Researcher: The target is a putative gamma-glutamylcyclotransferase from Rhodospirillales.

Target sequence: MLLFAYGTLLDPDVRSIVLGRPSPDGEGRPALLRGYRRVAVVGEAFPALAEDPAGTVAGRLFPLRNDFERQRVQFFEGYAQTLVESVVECSVAGPVPAFACLGSAGLVLGGEGWDFASWVEAHKPTYLSATAAWMAAWETGLVERALDNWAAHGRGLAQSAAL

Starting binder: MKKKSNKTPKEQKKVAKELIEMVEEVKEENGGKDKKAKFRLKRRLFFRIFKDLGEDEASKFLLKVHDSKGKFDLDLAKKFLEDWLKEN

Co-folded model of the target and the binder:
């Protein structure tokens, strides 16, 4: 299984906390997702993808070693965006299936692009700490994990919402 | 060491009121029964409270907003934010 990272999961520290293991950049490959544009989200530190038939999103492909890691990524995203299996253009392997966080239900998309370097400078320290606390709460069972079993329901909705 | 917000008390009150509005919106949607919308809201509230009200408040939030069955409860989330406003 492959994950296409285009936002905060491009950061190795955030990605490693979310996956629950070291995930260095060296295990990833450059990749492109067509038909979208990466945009800022009003009031949030993270980006979303807006549909744009002429658009292309530059990101990276990382391995998901098992379905548990895929579930951790979906919990991290909190259904603000839904993991959908899509075709992504790997720089080495060409077109491959990968999970991408698509959809924007309940988000107000900005007109401007989202910039990773600006996020690292302005938002990463707090976002990283919040991510660590969020993933630790999932691991301790202090929060409902009903969404861990949603994959069958969520995949249907996310595929339909891939507008 | 727990992180504290960099916002002023006035800015924090504005954030808390905005978060209450988000809770009300989800309560009105499908009678507050959309599990995906509720989980999405819980995550957004947690990250916003952590950032803008502080790490201690975010930890308290998670402890206080689940019902006796461990389910995220929209009325408890609203009460948490209203109680915070009364204390601050």
């Amino acid at each position: 299984m492959l994950l296409f990272a285009y936002g905060t999961l491009l950061d190795p520290d955030v990605r490693s906390i979310v996956l629950g293991r070291p995930s260095p950049d060296g295990e990833g490959r450059p990749a492109l997702l067509r038909g979208y544009r990466r945009v800022a989200v009003v009031g949030e530190a993270f980006p979303a993808l807006a549909e744009d038939p002429a658009g292309t999103v530059a990101g990276r492909l990382f391995p998901l070693r098992n379905d548990f890691e895929r579930q951790r990524v979906q919990f991290f995203e909190g259904y603000a965006q839904t993991l959908v299996e899509s075709v992504v253009e790997c720089s080495v392997a060409g077109p491959v299936p990968a999970f991408a966080c698509l959809g924007s239900a309940g988000l107000v998309l900005g007109g401007e692009g989202w910039d990773f370097a600006s996020w690292v400078e302005a938002h990463k320290p707090t976002y990283l700490s919040a991510t660590a606390a969020w993933m630790a709460a999932w691991e301790t069972g202090l929060v409902e994990r009903a969404l861990d079993n949603w994959a069958a329901h969520g995949r249907g909705l996310a595929q339909s919402a891939a507008l | 060491m727990k992180k504290k917000s960099n916002k002023t008390p006035k800015e924090q009150k504005k954030v808390a009121k905005e978060l209450i509005e988000m809770v009300e919106e989800v309560k009105e949607e499908n009678g507050g029964k959309d599990k995906k919308a509720k989980f999405r809201l819980k995550r957004r509230l947690f990250f916003r409270i952590f950032k803008d009200l502080g790490e201690d408040e975010a930890s308290k939030f998670l402890l206080k907003v689940h019902d006796s069955k461990g389910k995220f409860d929209l009325d408890l989330a609203k009460k948490f934010l209203e109680d915070w406003l009364k204390e601050n």

Every structure and outcome here is a computed prediction, untested by experiment.

The first mutant combines Lys3Gln, Arg43Val and Phe47Gln. On the target, Lys3 touches Ser129, Arg43 hydrogen-bonds to Tyr127 and the Phe76 backbone, and Phe47 rests against Tyr127, Ala130, Thr131 and Trp134. True or false: binding changes very little.

Modeller: False; predicted binding deteriorates sharply, and no reliable pose emerges. Losing an aromatic ring and those hydrogen bonds together may be too much.

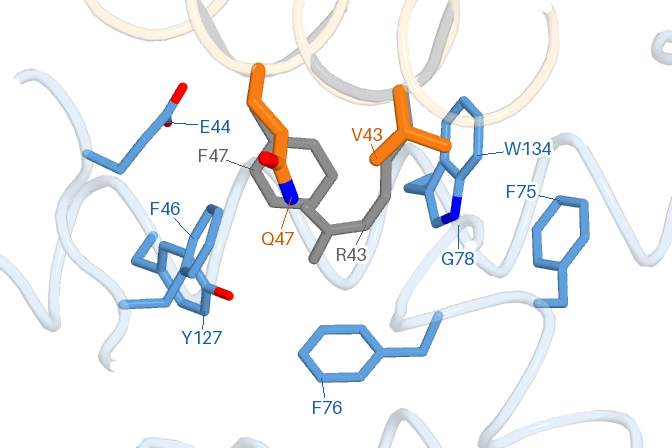
Arg43Val and Phe47Gln overlaid on the earlier pose near target Phe76, Tyr127 and Trp134, with old side chains gray, new ones orange and target residues blue. Here and below, any dashes link polar atoms that lie close in one sampled model; the discussion ignores those that don't recur across predictions.

Researcher: Binder Arg44 pairs with target Glu44, and binder Phe46 lies against target Ala133 and Trp134. Would Arg43Thr, Arg44Ile and Phe46Tyr compromise the hold?

Modeller: Yes, severely, by prediction. The binder's placement becomes uncertain, perhaps because neither threonine nor isoleucine offers arginine's reach or charge.

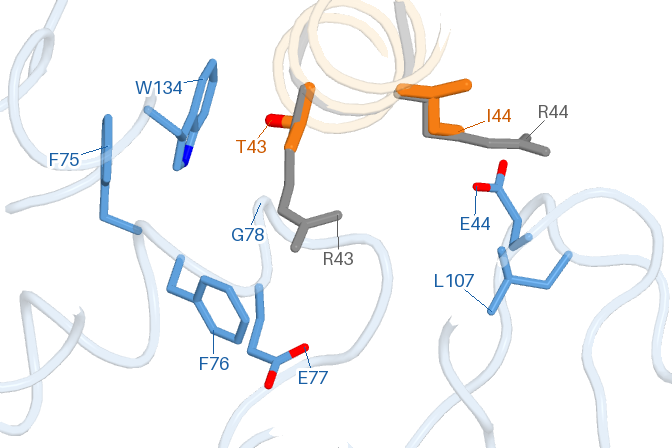
Arg43Thr and Arg44Ile overlaid on the earlier pose near target Glu44, Phe76 and Trp134.

Researcher: Binder Arg40 touches target Tyr79, Ala80 and Ala105, while binder His66 meets Val143. Is Arg40Gln with His66Trp a gain-of-binding mutant?

Modeller: No, it is predicted to lose binding. The pose shifts: Gln40 keeps a hydrogen bond to the target's Ala105 backbone but leaves Tyr79, and Trp66 finds no lasting partner. Either mutation could be responsible.

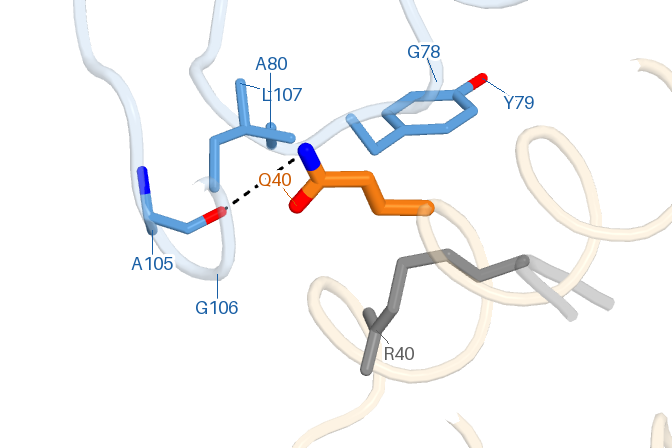
Arg40Gln beside target Tyr79, Ala80, Ala105 and Leu107.

Researcher: Tell me whether Arg44Val with Phe47Tyr affects binding. Besides its salt bridge, Arg44 hydrogen-bonds to the target's Gly106 backbone; Phe47 sits by Tyr127 and Trp134.

Modeller: It seems to: predicted binding weakens. Tyr47 keeps most of its packing and hydrogen-bonds to target Thr131, but Val44 only grazes target Glu44. The lost polar links probably outweigh the new one.

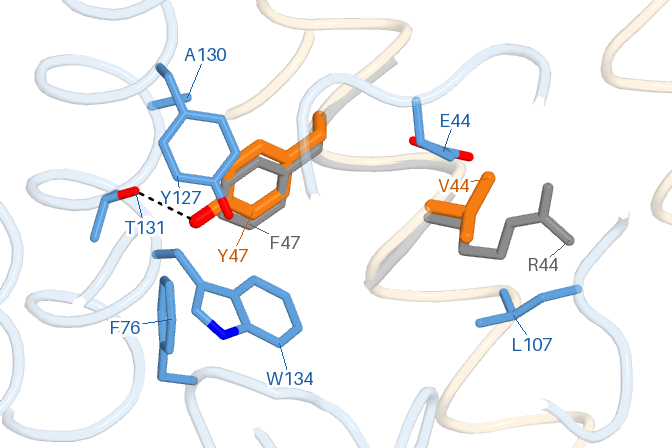
Phe47Tyr and Arg44Val near target Glu44, Tyr127, Thr131 and Trp134.

Researcher: Binder Phe50 covers target Thr126, Ser129 and Ala130, Lys71 brushes target Glu144, and Arg43 bonds to Phe76. Do Arg43Leu, Phe50Tyr and Lys71Arg strengthen, weaken or preserve binding?

Modeller: They weaken it greatly, by this estimate, leaving no dependable pose. Leucine's side chain cannot hydrogen-bond, which may matter, though the mutations aren't separable.

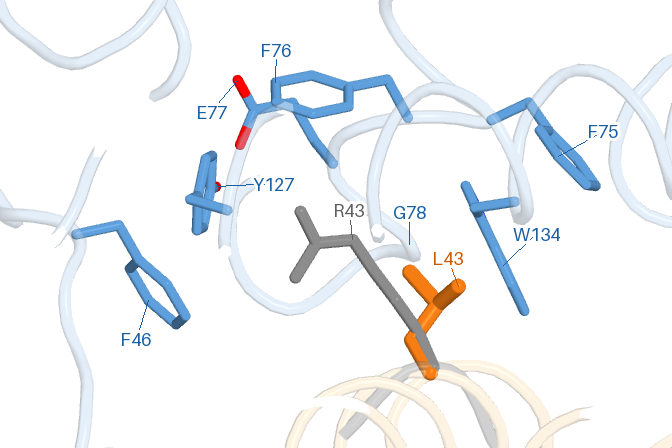
Arg43Leu overlaid on the earlier pose near target Phe76, Gly78 and Tyr127.

Researcher: Should Arg43Tyr with Phe46Trp go into affinity maturation? Both original residues touch target Trp134.

Modeller: No; the pair is predicted to undermine binding badly. The complex is not convincingly placed, and I suspect two bulky rings crowd that tryptophan.

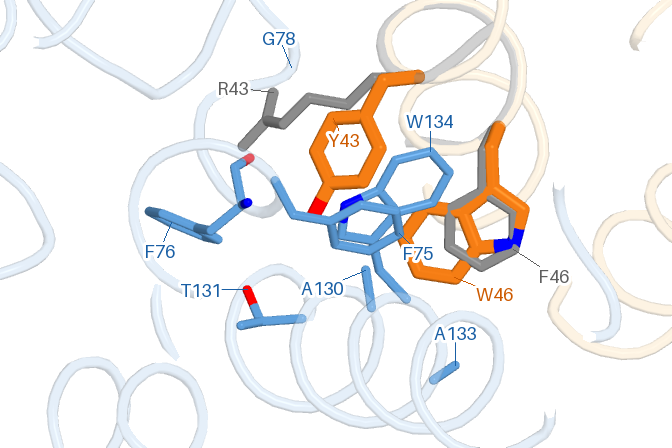
Arg43Tyr and Phe46Trp overlaid on the earlier pose around target Phe76, Ala133 and Trp134.

Researcher: Binder Lys42 also leans on target Trp134, beside Arg43. True or false: Lys42Thr with Arg43Glu changes binding very little from the running best.

Modeller: False; computed binding deteriorates. Thr42 hardly reaches the target. Glu43 hydrogen-bonds to Trp134 but abandons Phe76, Glu77, Gly78 and Tyr127. An acid probably suits that backbone carbonyl and neighbouring glutamate poorly.

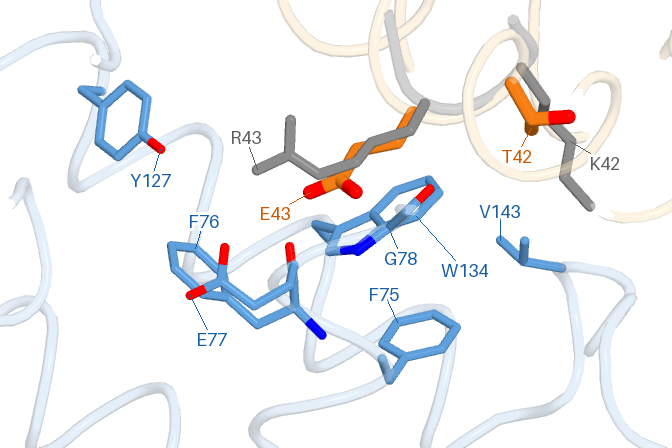
Arg43Glu and Lys42Thr near target Phe76, Glu77 and Trp134.

Researcher: Binder Phe46 contacts target Ala133 and Trp134, while Arg48 skims target Gly43. Would Phe46Met with Arg48Ser loosen the hold?

Modeller: Yes, the predicted loss is large, with no trustworthy pose. Since Arg48 makes so little contact, I suspect flexible methionine substitutes poorly for the flat ring.

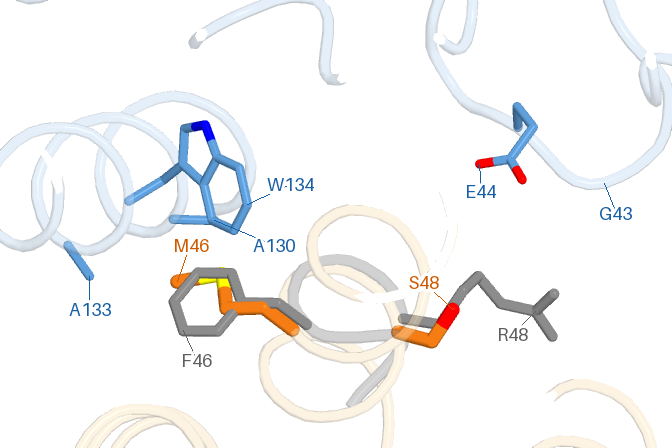
Phe46Met and Arg48Ser near target Gly43, Ala133 and Trp134.

Researcher: Does Arg40Ala with Leu63Ile count as gaining binding? Arg40 lies along target Tyr79, Ala80 and Ala105; binder Leu63 has no consistent contact.

Modeller: Yes, it gains predicted binding and becomes the running best. Ala40 touches target Ala80 and forms a backbone-to-backbone hydrogen bond with Gly78, while Ile63 remains off the interface. Binder Arg44 also picks up Leu107, and binder Phe72 bonds to Glu144. A small side chain may let the helix approach this target loop more closely.

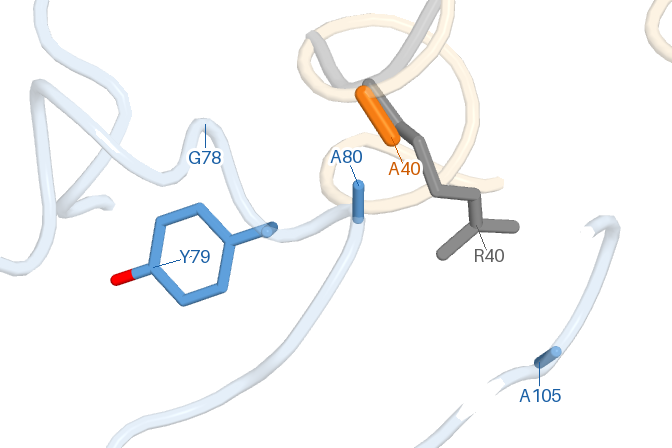
Arg40Ala beside target Gly78, Tyr79 and Ala80.

Researcher: Tell me whether adding Arg43His and Lys51Arg affects binding. Arg43 bonds to target Phe76 and Tyr127, and Lys51 touches Thr126.

Modeller: It seems to: predicted binding improves, so both carry forward. His43 gives up Tyr127 but retains the Phe76 backbone bond and contact with Glu77, Gly78 and Trp134. Arg51 adds a hydrogen bond to the target's Gly43 backbone, although binder Phe72 loses its bond. Histidine plausibly supplies a compact donor, and arginine extra reach.

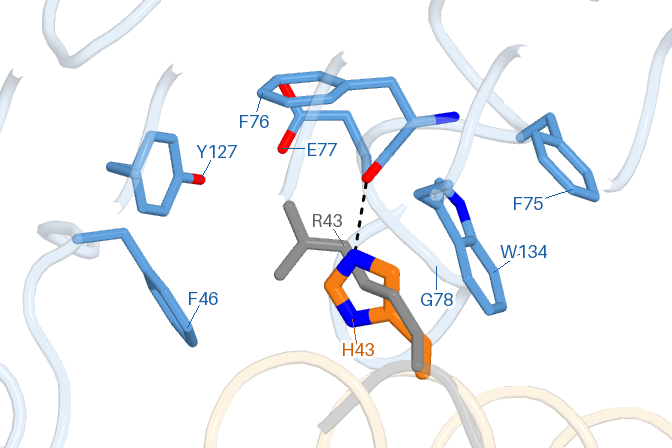
Arg43His among target Phe76, Glu77, Gly78 and Trp134.

Researcher: What is your estimate for Phe50Leu with Leu62Val? Phe50 spans target Thr126, Ser129 and Ala130, and Leu62 contacts the target loop around Val143.

Modeller: Predicted binding weakens drastically, and the pose is unresolved. Both replacements are greasy but smaller, so they may leave these surfaces poorly covered.

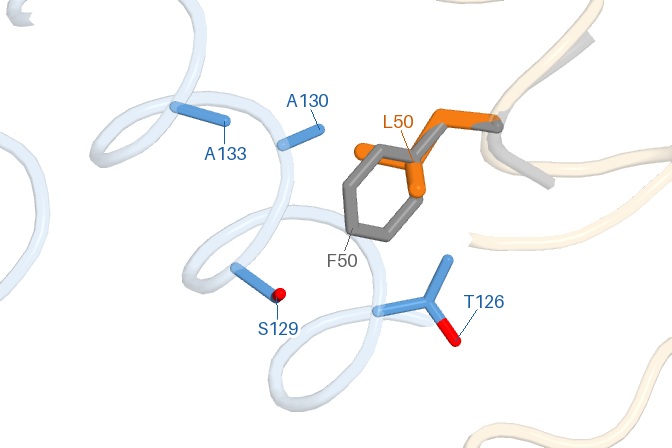
Phe50Leu near target Thr126, Ser129 and Ala130.

Researcher: Should Lys35Pro, Lys42Gln and Ile49Thr go into affinity maturation? Lys35 just reaches target Asp148, Lys42 touches Trp134, and Ile49 has no regular partner.

Modeller: Yes; they boost predicted binding, making a new running best. Pro35 settles against target Trp150, Gln42 touches both Trp134 and Val143, and Thr49 stays out of contact. Binder His66 gains a hydrogen bond to the Leu142 backbone, and Lys71 a salt bridge with Glu144. The broader interface likely helps, but no single mutation can claim the credit.

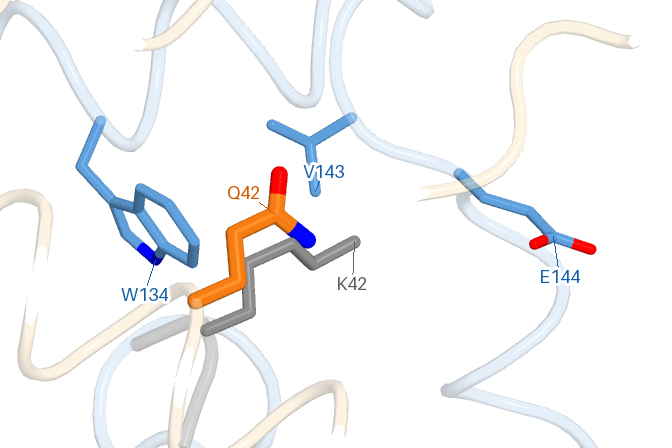
Lys42Gln beside target Trp134, Val143 and Glu144.

Researcher: Binder Phe46 and Phe50 line the target helix around Ala130, and Arg51 bonds to target Gly43. True or false: Phe46Asn, Phe50His and Arg51Phe barely alter binding.

Modeller: False; modelled binding falls steeply. Asn46 hydrogen-bonds to the target's Ala130 backbone but loses Ala133, and His50 loses Thr126. Phe51 trades its hydrogen bond for packing against Ala45, His123 and Tyr127. That apparently cannot offset making two hydrophobic positions polar.

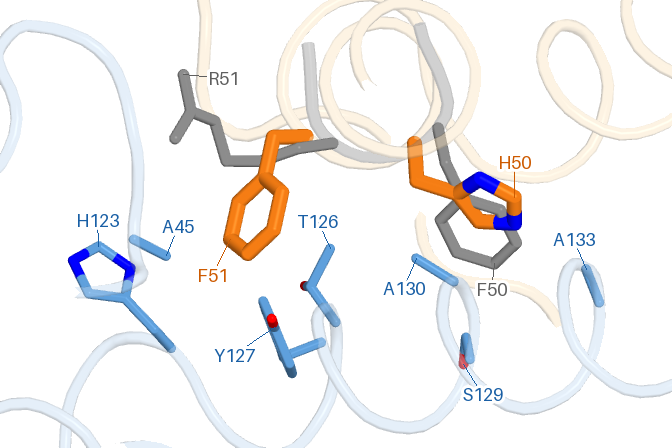
Arg51Phe and Phe50His near target His123, Thr126, Tyr127 and Ala130.

Researcher: Binder Phe39 nestles among target Phe75, Gly78, Tyr79, Trp134, Val143 and Leu147; Phe50 covers Thr126, Ser129 and Ala130. Would Phe39Tyr with Phe50Val compromise the hold?

Modeller: Yes, heavily, in the prediction. Tyr39 hydrogen-bonds to the Phe75 backbone but loses Val143 and Leu147, and Val50 reaches only Ala130. Reduced hydrophobic packing at both sites is the likely cost.

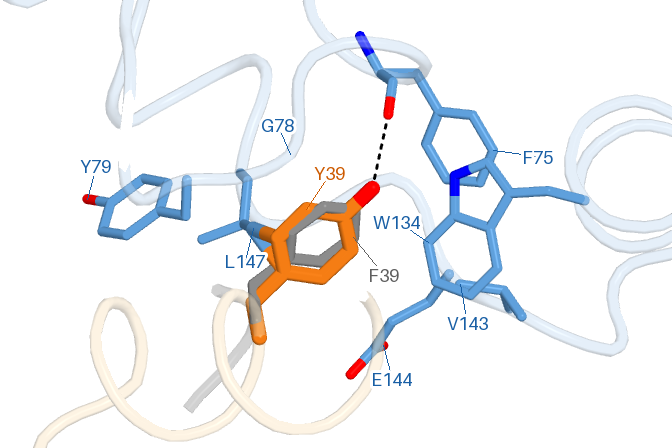
Phe39Tyr among target Phe75, Tyr79, Trp134 and Leu147.

Researcher: Is Lys3Tyr with Phe39Ala a gain-of-binding mutant? Lys3 touches target Ser129, and Phe39 fills that same pocket.

Modeller: No, predicted binding drops. Tyr3 moves to target Thr126, and Ala39 keeps only Tyr79, presumably leaving the pocket mostly empty.

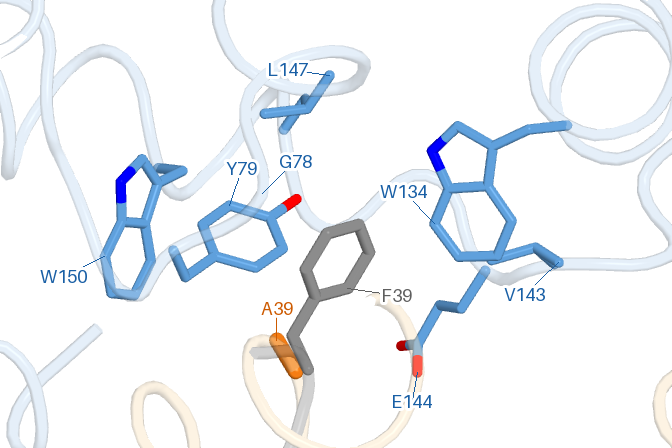
Phe39Ala near target Tyr79, Trp134 and Leu147.

Researcher: Binder Ala40 sits against target Gly78 and Ala80, and Phe47 against Tyr127 and Trp134. Tell me whether Ala40Leu with Phe47Ile affects binding.

Modeller: It seems to: computed binding weakens enormously, without a credible pose. Leucine may obstruct the close backbone approach, while isoleucine lacks the ring's broad face.

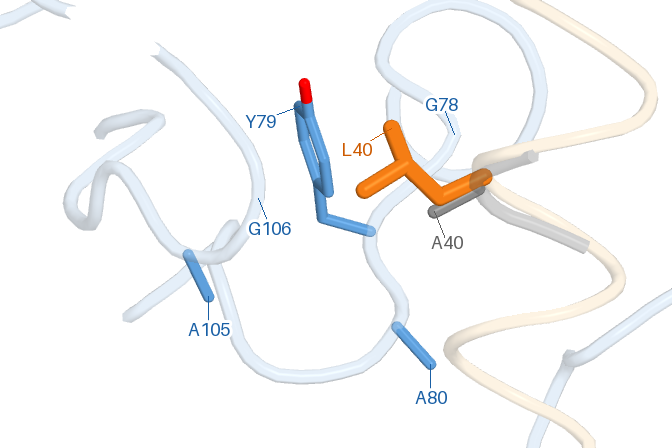
Ala40Leu near target Gly78, Tyr79 and Ala80.

Researcher: Do Lys3Gly, Ala40Gly and Gln42Phe strengthen, weaken or preserve binding? The originals touch target Ser129, Gly78 with Ala80, and Trp134 with Val143, respectively.

Modeller: They weaken it, by this estimate. Gly3 disengages, Gly40 scarcely meets the loop, Phe42 keeps only Trp134, and binder Lys71 loses its salt bridge. Glycine may be too small at position 40, and it tends to destabilize helices.

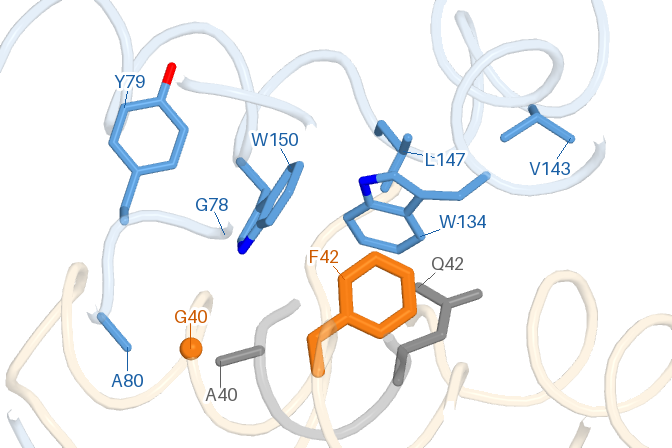
Gln42Phe and Ala40Gly near target Gly78, Ala80, Trp134 and Val143.

Researcher: Should His43Arg, Arg48Ile and Phe50Leu go into affinity maturation? His43 bonds to target Phe76, Arg48 now pairs with target Glu44, and Phe50 lies over Ala130.

Modeller: No; predicted binding suffers greatly, and no clear pose remains. Arginine was accommodated at position 43 earlier, so the lost salt bridge and ring are likelier causes.

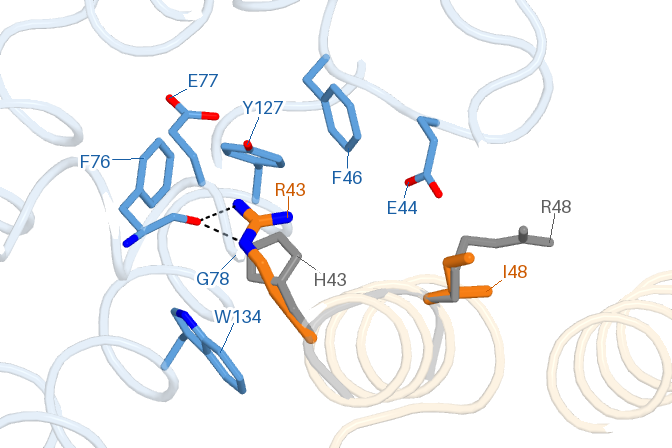
His43Arg and Arg48Ile near target Glu44, Phe76 and Trp134.

Researcher: Which design is best overall?

Modeller: The one carrying Lys35Pro, Arg40Ala, Lys42Gln, Arg43His, Ile49Thr, Lys51Arg and Leu63Ile. It is predicted to bind far better than the start, with a confidently modelled interface.

Final binder: MKKKSNKTPKEQKKVAKELIEMVEEVKEENGGKDPKAKFALQHRLFFRTFRDLGEDEASKFLIKVHDSKGKFDLDLAKKFLEDWLKEN

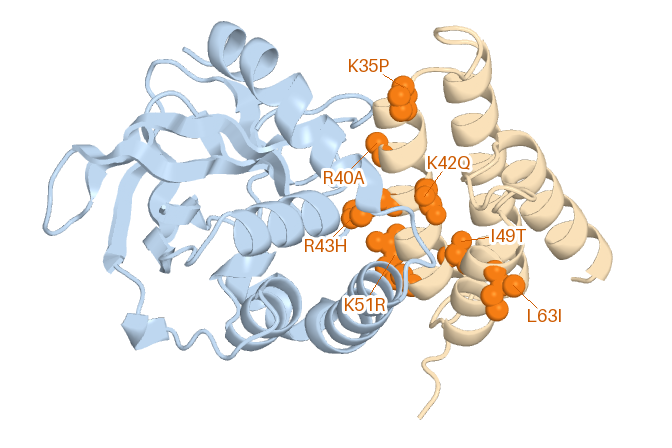
The final complex, with the target pale blue, the binder pale orange and side chains that differ from the start as orange spheres.

Researcher: What does this target want from a binder?

Modeller: The predictions favor a row of phenylalanines on the binder's second helix: Phe39 in the pocket by target Phe75 and Trp134, and Phe46, Phe47 and Phe50 along the target helix from Thr126 to Trp134. They also favor alanine at binder position 40 and a donor at 43, histidine or arginine, for the target's Phe76 backbone.

Around that core, binder Arg44 and Arg48 pair with target Glu44, Arg51 reaches Gly43, and Lys71 pairs with Glu144. Binder Pro35 and Gln42 extend the packing to Trp150 and Val143.

Mutations always came in groups, so individual effects are inferred. Still, the predictions argue against replacing any of those phenylalanines, even with other aromatics, against leucine or glycine at 40, hydrophobic or acidic residues at 43, and removing the positive charges facing target Glu44.